# Side-chain swaps in an antibody Fv against a bacterial N-acetyltransferase

The starting design was an antibody Fv modelled with loops from both chains resting on a bacterial N-acetyltransferase. All structures and binding effects described here were computed, and none was measured.

Target sequence: MDIKEGHHRFYIERDGKDIAEITYRPLEDDRLVVDHTYVSEELRGQGIAEQLVKRIIDFARAEKKKIIPQCPYVKIKMERNKDYHDVLAD

Starting design: VH: EVQLVQSGAEVKKPGSSVKVSCKASGGSFSMDGFSWVRQAPGQGLEWMGGIIPFFGTANYAQKFQGRVTITADESTSTAYMELSSLRSEDTAVYYCARELHGFGPGFASWGQGTLVTVSS VL: NFMLTQPHSVSESPGKTVTISCTRSSGDSRGNYLYWYQQRPGSAPTTVIYRGDERSSGVPDRFSGSIDSSSNSASLTISGLKTEDEADYYCQSYDRSLRIRVFGGGTKLTVL

Here is the predicted structure of the unmutated complex.
């Protein structure tokens, strides 16, 4: 799946519709608040939400930012994967 | 099958408080969002605030900040809304509404509503 | 934050088609943040459309939703109107920066 970068989001588009996304808002410092994930029902069970989390992790690393997960899915994934702890805000 | 069952109607005096419960079944209580929406007689729907039990903290509409407290009890799968310093204008039906995790910021199901009447 | 504006009322005859608009005062209308609810008299709301154009389970296919970004609006269209469609209809959206849900004022549909 081709994850595209939008304004304060990463998303997957099919036939002109957004079928998956992860959204954030930047704070004035080095933190990003990751607040929602969405995956269409047809994509469920294909690891799409995990790919979106990885994509925003890679973005945070590239921008030297830390993530505040305000989405339960993102918080669980980041806490359980030690490879993501370098960008987990405290 | 996701269901929300609310506590019964209440009659209150001005200056008192009311606490309405919303028992949830099905879905993931901890990861879903639970909002409270009120409807005054003859009026539209008004969002008051909501909570995701996993985080345990609530977010409120500015109009209600300071008067409303929204909580969740994971052990009973129940969300609560407490509105303090009641006035006659708070007479309304109070609904709980559930956002399913991963389906975006809208409501998949609604409770039956709780009529709260504030009269002197 | 923004407001959502709906007509106060609409009416149409059985078997005909009605469209209820929902116009956002500022920011972009996003289909994935647009929801429609039906409320029959004396009843709780029920969800009919989510994410702009997706029908909830059990909702007849004569109900459809659409987004028009050029006019910053959304529409609920009901074809083949039936008397049981007589209800109040609310649109709802989400302000991501404030994390609040915003309802339209509601539209009373009368089926004559």
């Amino acid at each position: 799946m081709d994850i595209k970068e939008g304004h304060h989001r990463f998303y997957i588009e099919r036939d002109g519709k957004d079928i998956a996304e992860i959204t954030y808002r930047p704070l004035e410092d080095d933190r990003l608040v990751v607040d929602h994930t969405y995956v269409s029902e047809e994509l469920r069970g294909q690891g799409i939400a995990e790919q979106l989390v990885k994509r925003i992790i890679d973005f945070a690393r590239a921008e030297k930012k830390k993530i505040i997960p305000q989405c339960p899915y993102v918080k669980i994934k980041m806490e359980r994967n030690k490879d993501y702890h370098d960008v987990l805000a405290d | 099958e996701v269901q929300l069952v609310q506590s019964g109607a209440e009659v209150k005096k001005p200056g008192s408080s009311v606490k309405v419960s919303c028992k949830a079944s099905g879905g993931s209580f901890s990861m879903d969002g639970f909002s409270w929406v009120r409807q005054a007689p003859g009026q539209g729907l008004e969002w008051m605030g909501g909570i995701i039990p996993f985080f345990g903290t609530a977010n409120y509409a500015q109009k209600f900040q300071g008067r409303v407290t929204i909580t969740a009890d994971e052990s009973t799968s129940t969300a609560y809304m407490e509105l303090s310093s009641l006035r006659s204008e708070d007479t309304a039906v109070y609904y709980c509404a559930r956002e399913l995790h991963g389906f975006g910021p809208g409501f998949a199901s609604w409770g039956q509503g709780t009529l709260v009447t504030v009269s002197s | 934050n923004f407001m959502l504006t709906q007509p106060h009322s609409v009416s149409e005859s059985p078997g005909k088609t009605v469209t209820i608009s929902c116009t956002r005062s500022s920011g972009d209308s996003r289909g994935n943040y647009l929801y429609w609810y039906q409320q029959r008299p004396g009843s709780a709301p029920t969800t009919v459309i989510y994410r702009g154009d997706e029908r909830s389970s059990g909702v007849p296919d004569r109900f459809s939703g659409s987004i028009d970004s050029s006019s910053n609006s959304a529409s609920l269209t009901i074809s083949g109107l039936k008397t049981e469609d007589e209800a109040d209809y609310y649109c709802q959206s989400y302000d991501r920066s404030l994390r609040i849900r915003v309802f339209g004022g509601g539209t009373k549909l009368t089926v004559l």

Binder residues carry H: or L: for the heavy or light chain and are numbered sequentially along each chain. Target residues have no prefix.

H:Met31, H:Phe54 and H:Phe55 gathered around the target helix bearing Pro72, Lys75 and Ile76, while CDR-H3 reached Tyr73 and Arg44. The light chain lay across the strands, meeting His36, Tyr38 and charged residues including Lys17, Glu21 and Asp35. Each trial began from the best design so far, called the parent sequence.

## Trial 1: asparagine in place of H:Phe55, glutamate in place of H:Phe103

Two aromatic residues became polar. H:Phe55 in CDR-H2 had covered Pro69 through Pro72 and Lys75, and H:Phe103 in CDR-H3 had leaned on Arg44. Predicted binding was weaker, and the pair was dropped. No reliable pose emerged. Lost nonpolar packing was a plausible cause, though neither swap was tested alone.

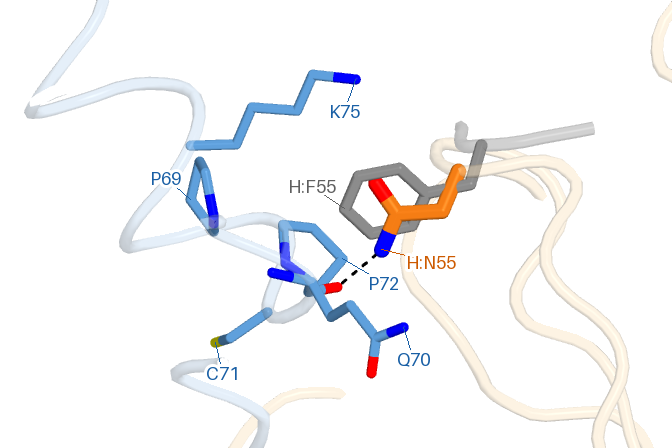
Asparagine in place of H:Phe55 near Pro69 through Pro72 and Lys75, with the old side chain gray, the new one orange and target residues blue. In every panel, a dashed line is a polar contact in that particular model; only those that persist from model to model count as bonds in the text.

## Trial 2: glutamate in place of L:Arg51

This swap reversed the charge of a CDR-L2 residue that rested against Tyr38. Predicted affinity fell sharply, so arginine stayed. The variant could not be placed with confidence, but its carboxylate may have been repelled by the nearby Asp18 and Glu21.

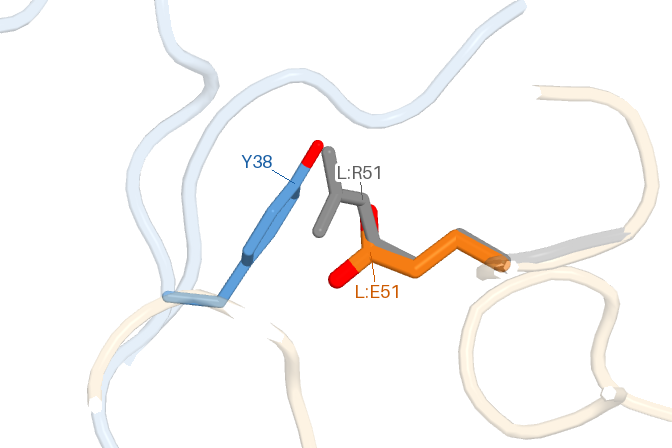
Glutamate in place of L:Arg51 beside Tyr38, overlaid on the parent's pose.

## Trial 3: isoleucine in place of H:Met31, glutamine in place of H:Phe55

H:Met31 in CDR-H1 had touched Pro72 and Ile76, next to the stretch under H:Phe55. Replacing both was predicted to diminish binding greatly, and the parent sequence stood. The pose was uncertain. A polar amide may have substituted poorly for the ring, or branched isoleucine may have fitted less well than flexible methionine.

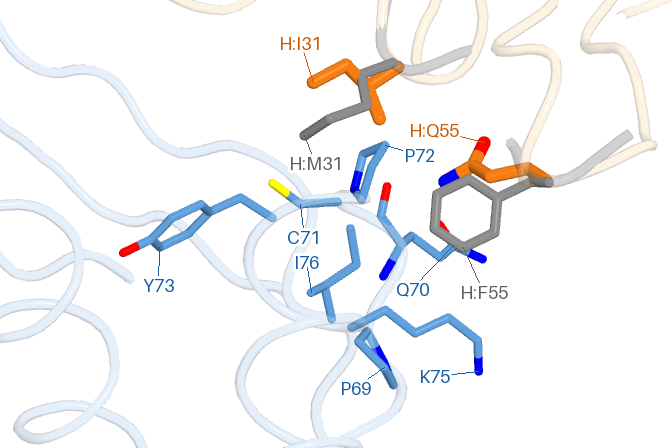
Isoleucine at H:31 and glutamine at H:55 around Pro72, Lys75 and Ile76, overlaid on the parent's pose.

## Trial 4: arginine in place of L:Tyr94, glycine in place of L:Ser97

In CDR-L3, L:Tyr94 had packed against His36 and hydrogen-bonded to it, while L:Ser97 only grazed Arg25. The modelled interface deteriorated badly, and both swaps were discarded. With no dependable pose, the loss of the aromatic contact and a loop loosened by glycine both remained possible explanations.

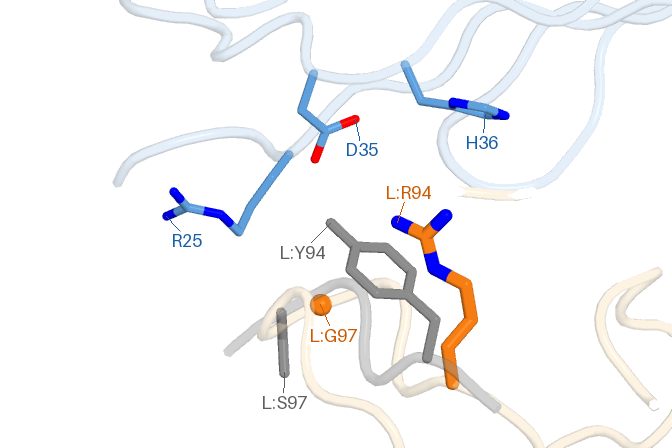
Arginine at L:94 and glycine at L:97, with Arg25, Asp35 and His36.

## Trial 5: phenylalanine in place of H:Gly102

A ring was added to CDR-H3 where glycine had offered only a backbone hydrogen bond to Arg44. Predicted affinity rose, and the variant became the parent sequence. Phenylalanine kept that bond and settled among Thr37, Val39, Arg44, Ala49 and Tyr73, probably burying surface in a pocket that glycine had left empty. Elsewhere, L:Arg96 traded contacts with His8 and Thr23 for a salt bridge to Asp35.

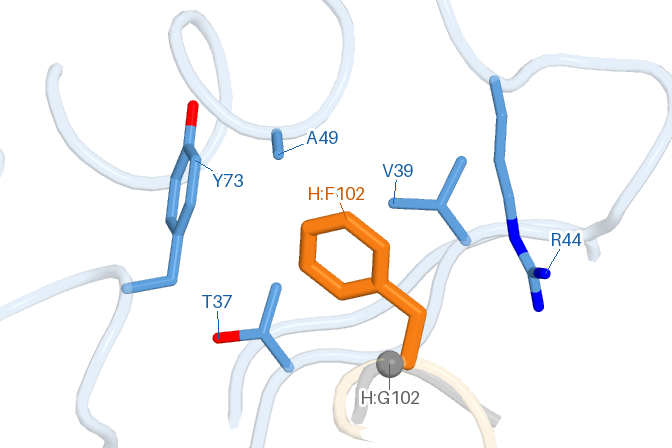
Phenylalanine in place of H:Gly102 among Thr37, Val39, Arg44, Ala49 and Tyr73.

## Trial 6: aspartate in place of H:Met31, lysine in place of L:Asn32

H:Met31 now lay against Pro72 and Tyr73, and L:Asn32 in CDR-L1 hydrogen-bonded to Asp18 and Glu21. Putting charges at both was expected to reduce affinity, and neither was kept. The aspartate touched Ile76 and formed a salt bridge with Arg80, while the lysine met His36. The pose shifted, taking H:Phe54 off Pro72 and Lys75, and the new contacts apparently did not repay those lost.

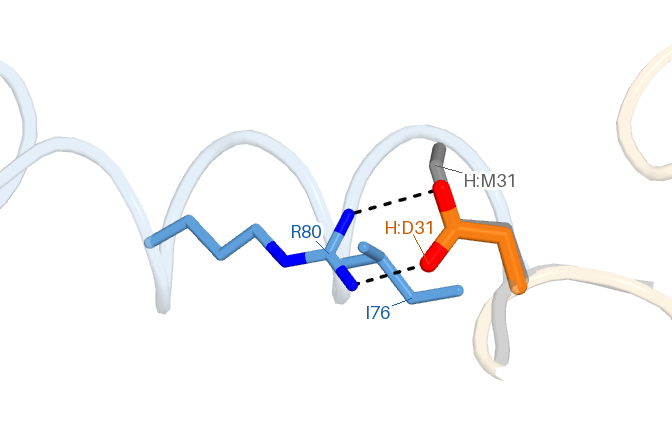
Aspartate in place of H:Met31 near Ile76 and Arg80, with the parent overlaid on the new pose.

## Trial 7: methionine in place of H:Phe54

This CDR-H2 ring had sat on Pro72, Lys75 and Ile76. With methionine, predicted binding was essentially unchanged, and the parent sequence was retained. The flexible chain reached the same residues, suggesting that this spot needed nonpolar bulk more than aromaticity.

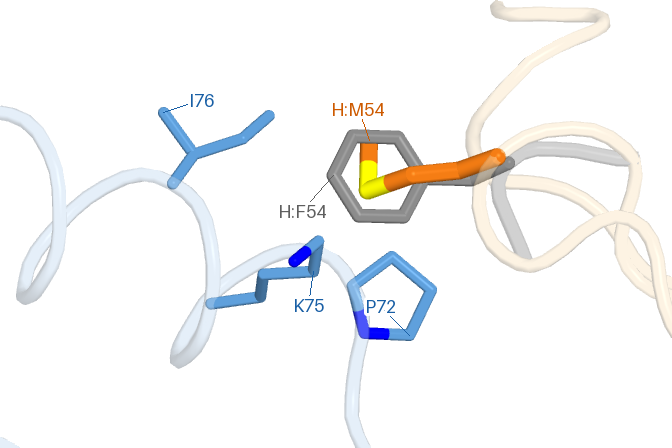
Methionine in place of H:Phe54 against Pro72, Lys75 and Ile76.

## Trial 8: threonine in place of L:Arg30

L:Arg30 in CDR-L1 had formed a salt bridge with Glu21 while lying close to the like-charged Arg9. Predicted affinity stayed about level, so the swap was not adopted. Threonine made no lasting target contact, and removing an attraction and a repulsion together may have evened out.

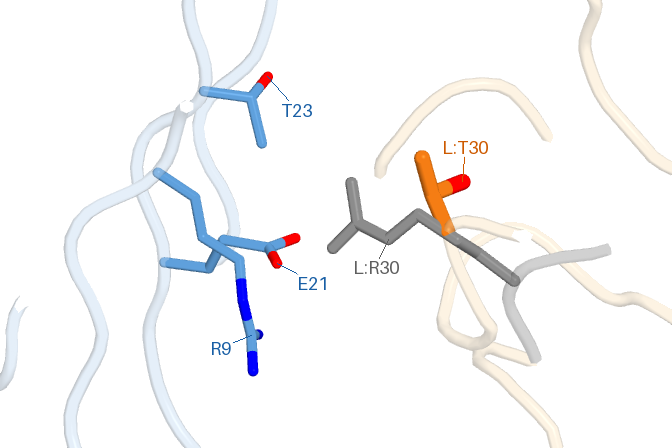
Threonine in place of L:Arg30, with Arg9, Glu21 and Thr23.

## Trial 9: glutamate in place of L:Asn32

An acid replaced the amide that hydrogen-bonded to Asp18 and Glu21. The modelled interface deteriorated, and asparagine remained. Glutamate sat close to Glu21, likely bringing repulsion where there had been a hydrogen-bond donor. H:Ile52 also lost touch with Pro72, as did H:Pro105 with His36.

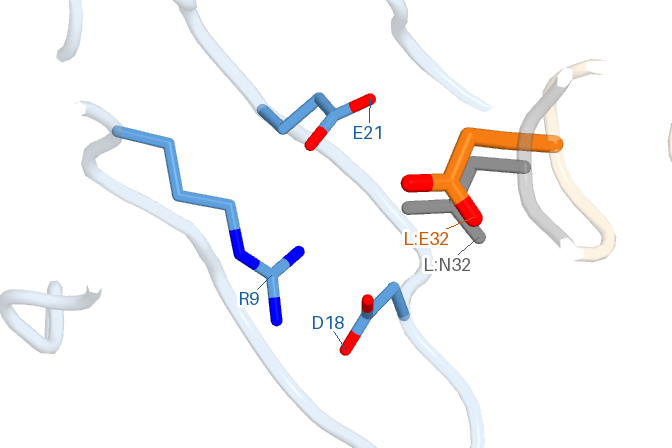
Glutamate in place of L:Asn32 near Arg9, Asp18 and Glu21.

## Trial 10: leucine in place of H:Phe54, tyrosine in place of L:Arg51

H:Phe54 had covered Pro72, Lys75 and Ile76, while L:Arg51 touched Tyr38 and now paired with Glu21. Together the swaps were predicted to boost binding, and both were carried forward. Leucine preserved the helix contacts. Tyrosine packed against Glu21 and Tyr38 and hydrogen-bonded to Glu21, while L:Arg30 gained a salt bridge to Asp18 and L:Tyr33 a hydrogen bond to Thr23. A closer light-chain fit may have helped, but neither swap was isolated.

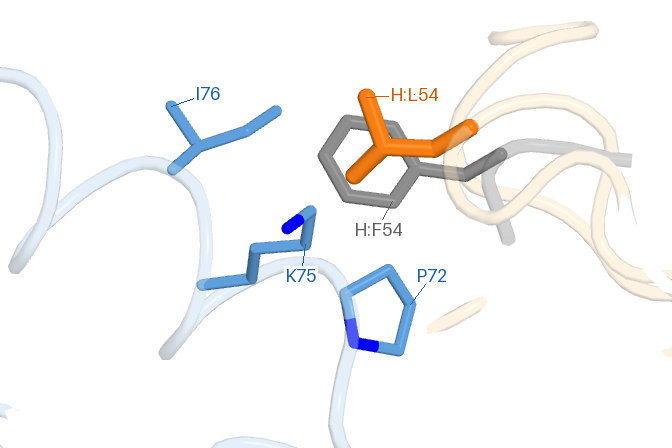
Leucine in place of H:Phe54 against Pro72, Lys75 and Ile76.

## Trial 11: asparagine in place of L:Tyr51

The new tyrosine, spanning Glu21 and Tyr38, gave way to a small amide. Predicted affinity fell, and tyrosine was kept. Asparagine still touched Tyr38 but seemed too short to reach Glu21. Some light-chain hydrogen bonds appeared elsewhere, but H:Phe102 lost its hold on Val39.

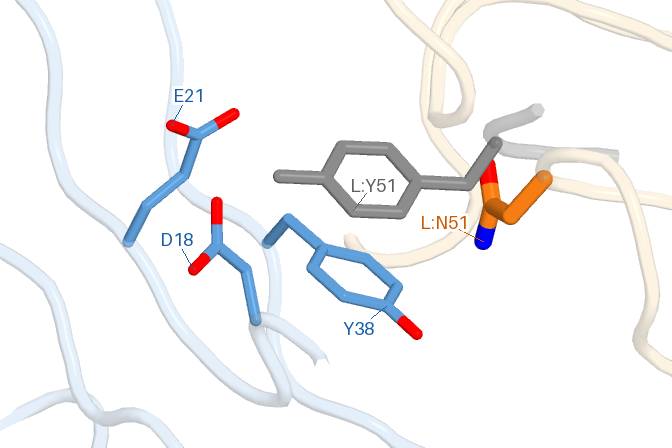
Asparagine in place of L:Tyr51, with Asp18, Glu21 and Tyr38.

## Trial 12: leucine in place of H:Phe102, lysine in place of L:Arg99

H:Phe102 had filled the pocket by Val39 and Tyr73, and L:Arg99 in CDR-L3 had rested on Gln70. The pair made little difference to predicted binding, leaving the parent sequence as it was. Leucine reached the same pocket residues, with backbone hydrogen bonds to Val39 and Arg44, while lysine merely brushed Gln70. The pocket appeared to accept an aliphatic side chain too.

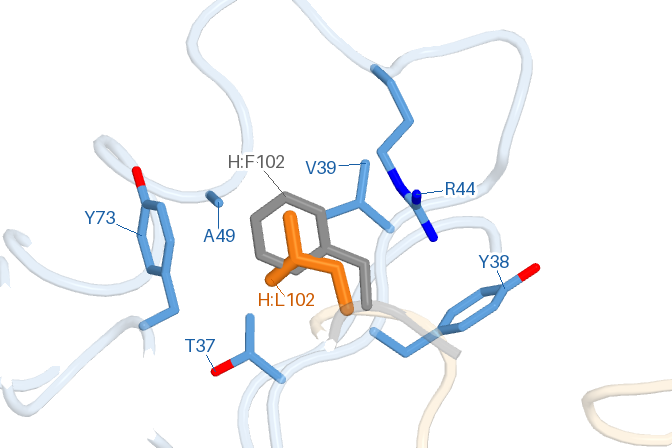
Leucine in place of H:Phe102 among Thr37, Val39, Arg44, Ala49 and Tyr73.

## Trial 13: alanine in place of H:Pro105, lysine in place of L:Arg99

H:Pro105 in CDR-H3 had pressed against His36, and L:Arg99 against Gln70. Predicted binding was much weaker, and the variant was set aside. It had no well-defined pose. Since the lysine had been tolerated in trial 12, loss of proline's packing and rigidity was the likelier cause, though this pair could not establish that.

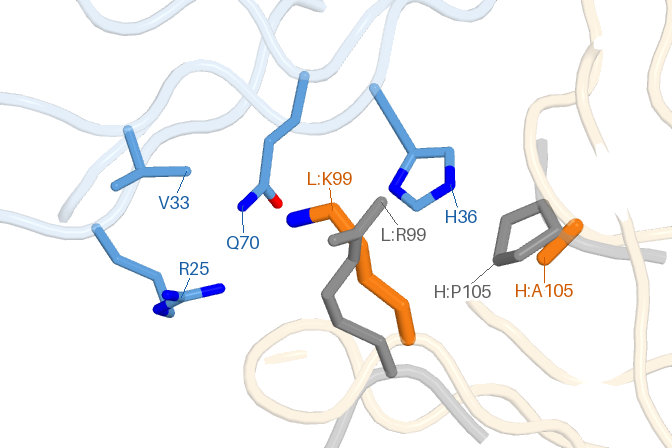
Alanine at H:105 and lysine at L:99 near Arg25, His36 and Gln70, overlaid on the parent's pose.

## Trial 14: tryptophan in place of H:Phe55

A larger ring replaced the one lying over Gln70, Cys71, Pro72 and Lys75. The swap was expected to reduce affinity and was not kept. Tryptophan touched the same residues, while the salt bridge between L:Asp53 and Lys17 disappeared. The local contacts did not explain the result.

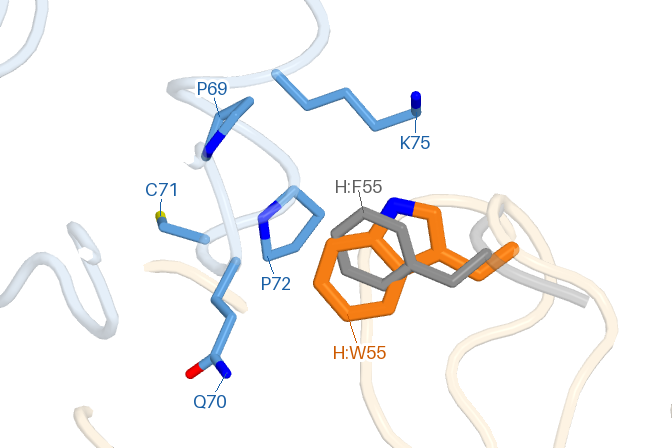
Tryptophan in place of H:Phe55 beside Pro69 through Pro72 and Lys75.

## Trial 15: serine in place of L:Arg96

L:Arg96 in CDR-L3 had formed a salt bridge with Asp35, a hydrogen bond to the Tyr24 backbone and another from its own backbone to Arg25. The modelled interface improved, and serine entered the parent sequence. Of those bonds, only the one to Arg25 survived. Elsewhere, H:Phe102 regained its bond to Arg44, L:Tyr51 reached Asp18, and L:Arg30 left Arg9 and Asp18. Removing a bulky cation near Arg25 may have let the loops settle better.

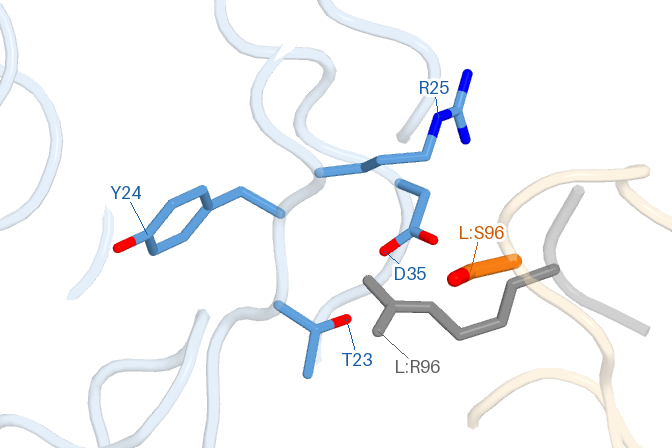
Serine in place of L:Arg96, with Thr23, Tyr24, Arg25 and Asp35.

## Trial 16: histidine in place of H:Pro105

The proline against His36 was now replaced on its own. Predicted affinity fell steeply, so proline stayed. Histidine still touched His36 and added hydrogen bonds to it and to the Asp35 backbone. However, H:Phe102 lost packing with Val39, L:Tyr33 with Thr23, and L:Tyr94 with His36. Proline's compact, rigid ring probably supported a loop shape that these contacts depended on.

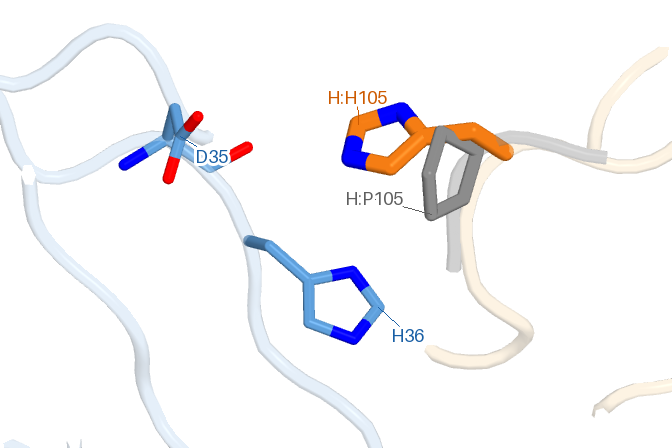
Histidine in place of H:Pro105 beside Asp35 and His36.

## Trial 17: isoleucine in place of L:Tyr94

A branched aliphatic residue replaced the tyrosine lying against His36. This was predicted to diminish binding severely, and it was discarded. Isoleucine found no stable contact, while L:Tyr33 lost Thr23 and L:Arg99 lost Gln70. In keeping with trial 4, the position seemed to need the reach and flat face of an aromatic ring.

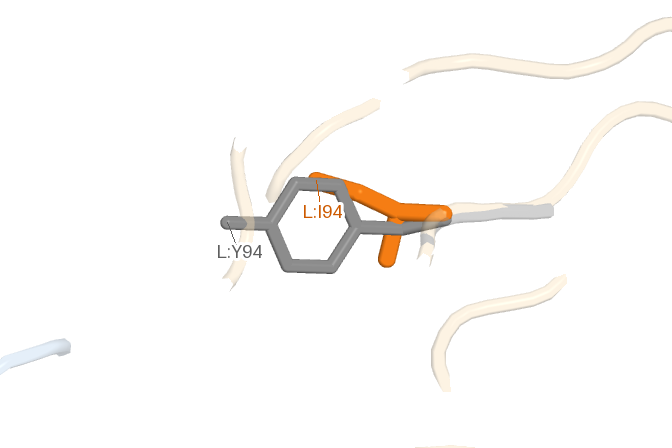
Isoleucine in place of L:Tyr94, with the parent overlaid on the new pose and no target residue near enough to draw.

## Trial 18: aspartate in place of H:Phe55, leucine in place of H:Gly104

H:Phe55 had covered Gln70 through Pro72 and Lys75, while H:Gly104 in CDR-H3 skimmed His36, Thr37 and Tyr38. Predicted binding was far weaker, and the parent sequence stood. No trustworthy pose was found. Burying a charge at H:55 or crowding the strand with leucine could each have contributed.

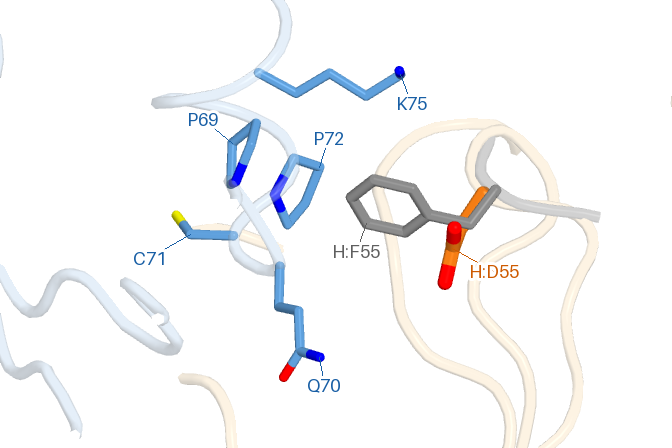
Aspartate in place of H:Phe55 near Pro69 through Pro72 and Lys75, overlaid on the parent's pose.

## The final design

The best design came from trial 15 and differed from the start by H:Leu54, H:Phe102, L:Tyr51 and L:Ser96. Its predicted binding was far stronger than the starting design's, and its interface was modelled with confidence.

Final sequence: VH: EVQLVQSGAEVKKPGSSVKVSCKASGGSFSMDGFSWVRQAPGQGLEWMGGIIPLFGTANYAQKFQGRVTITADESTSTAYMELSSLRSEDTAVYYCARELHFFGPGFASWGQGTLVTVSS VL: NFMLTQPHSVSESPGKTVTISCTRSSGDSRGNYLYWYQQRPGSAPTTVIYYGDERSSGVPDRFSGSIDSSSNSASLTISGLKTEDEADYYCQSYDSSLRIRVFGGGTKLTVL

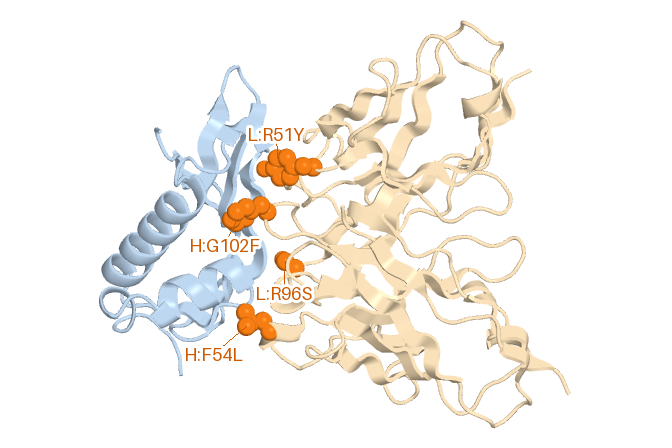
The whole final complex, with the target pale blue, the binder pale orange and side chains that differ from the start as orange spheres.

## What this target wants from a binder

On the heavy chain, the predictions favored nonpolar packing. H:102 did best with a sizeable hydrophobic residue in the pocket lined by Thr37, Val39, Arg44, Ala49 and Tyr73, where phenylalanine and apparently leucine both served. Around Pro72, H:54 accepted phenylalanine, methionine or leucine, whereas H:55 preferred phenylalanine even to tryptophan. His36 was best met by H:Pro105 and L:Tyr94 together.

On the light chain, they favored neutral hydrogen-bond donors facing Asp18 and Glu21: asparagine at L:32 and tyrosine at L:51, whose ring also reached Tyr38. Beside Arg25, a small serine at L:96 was preferred to arginine.

The predictions argued against glutamate at L:32 or L:51 and against disturbing H:Pro105 or L:Tyr94. Variants with a polar H:55 or a replaced H:Met31 also fared poorly, although those swaps always came in pairs. An added salt bridge or hydrogen bond did not raise predicted affinity when the surrounding packing was lost.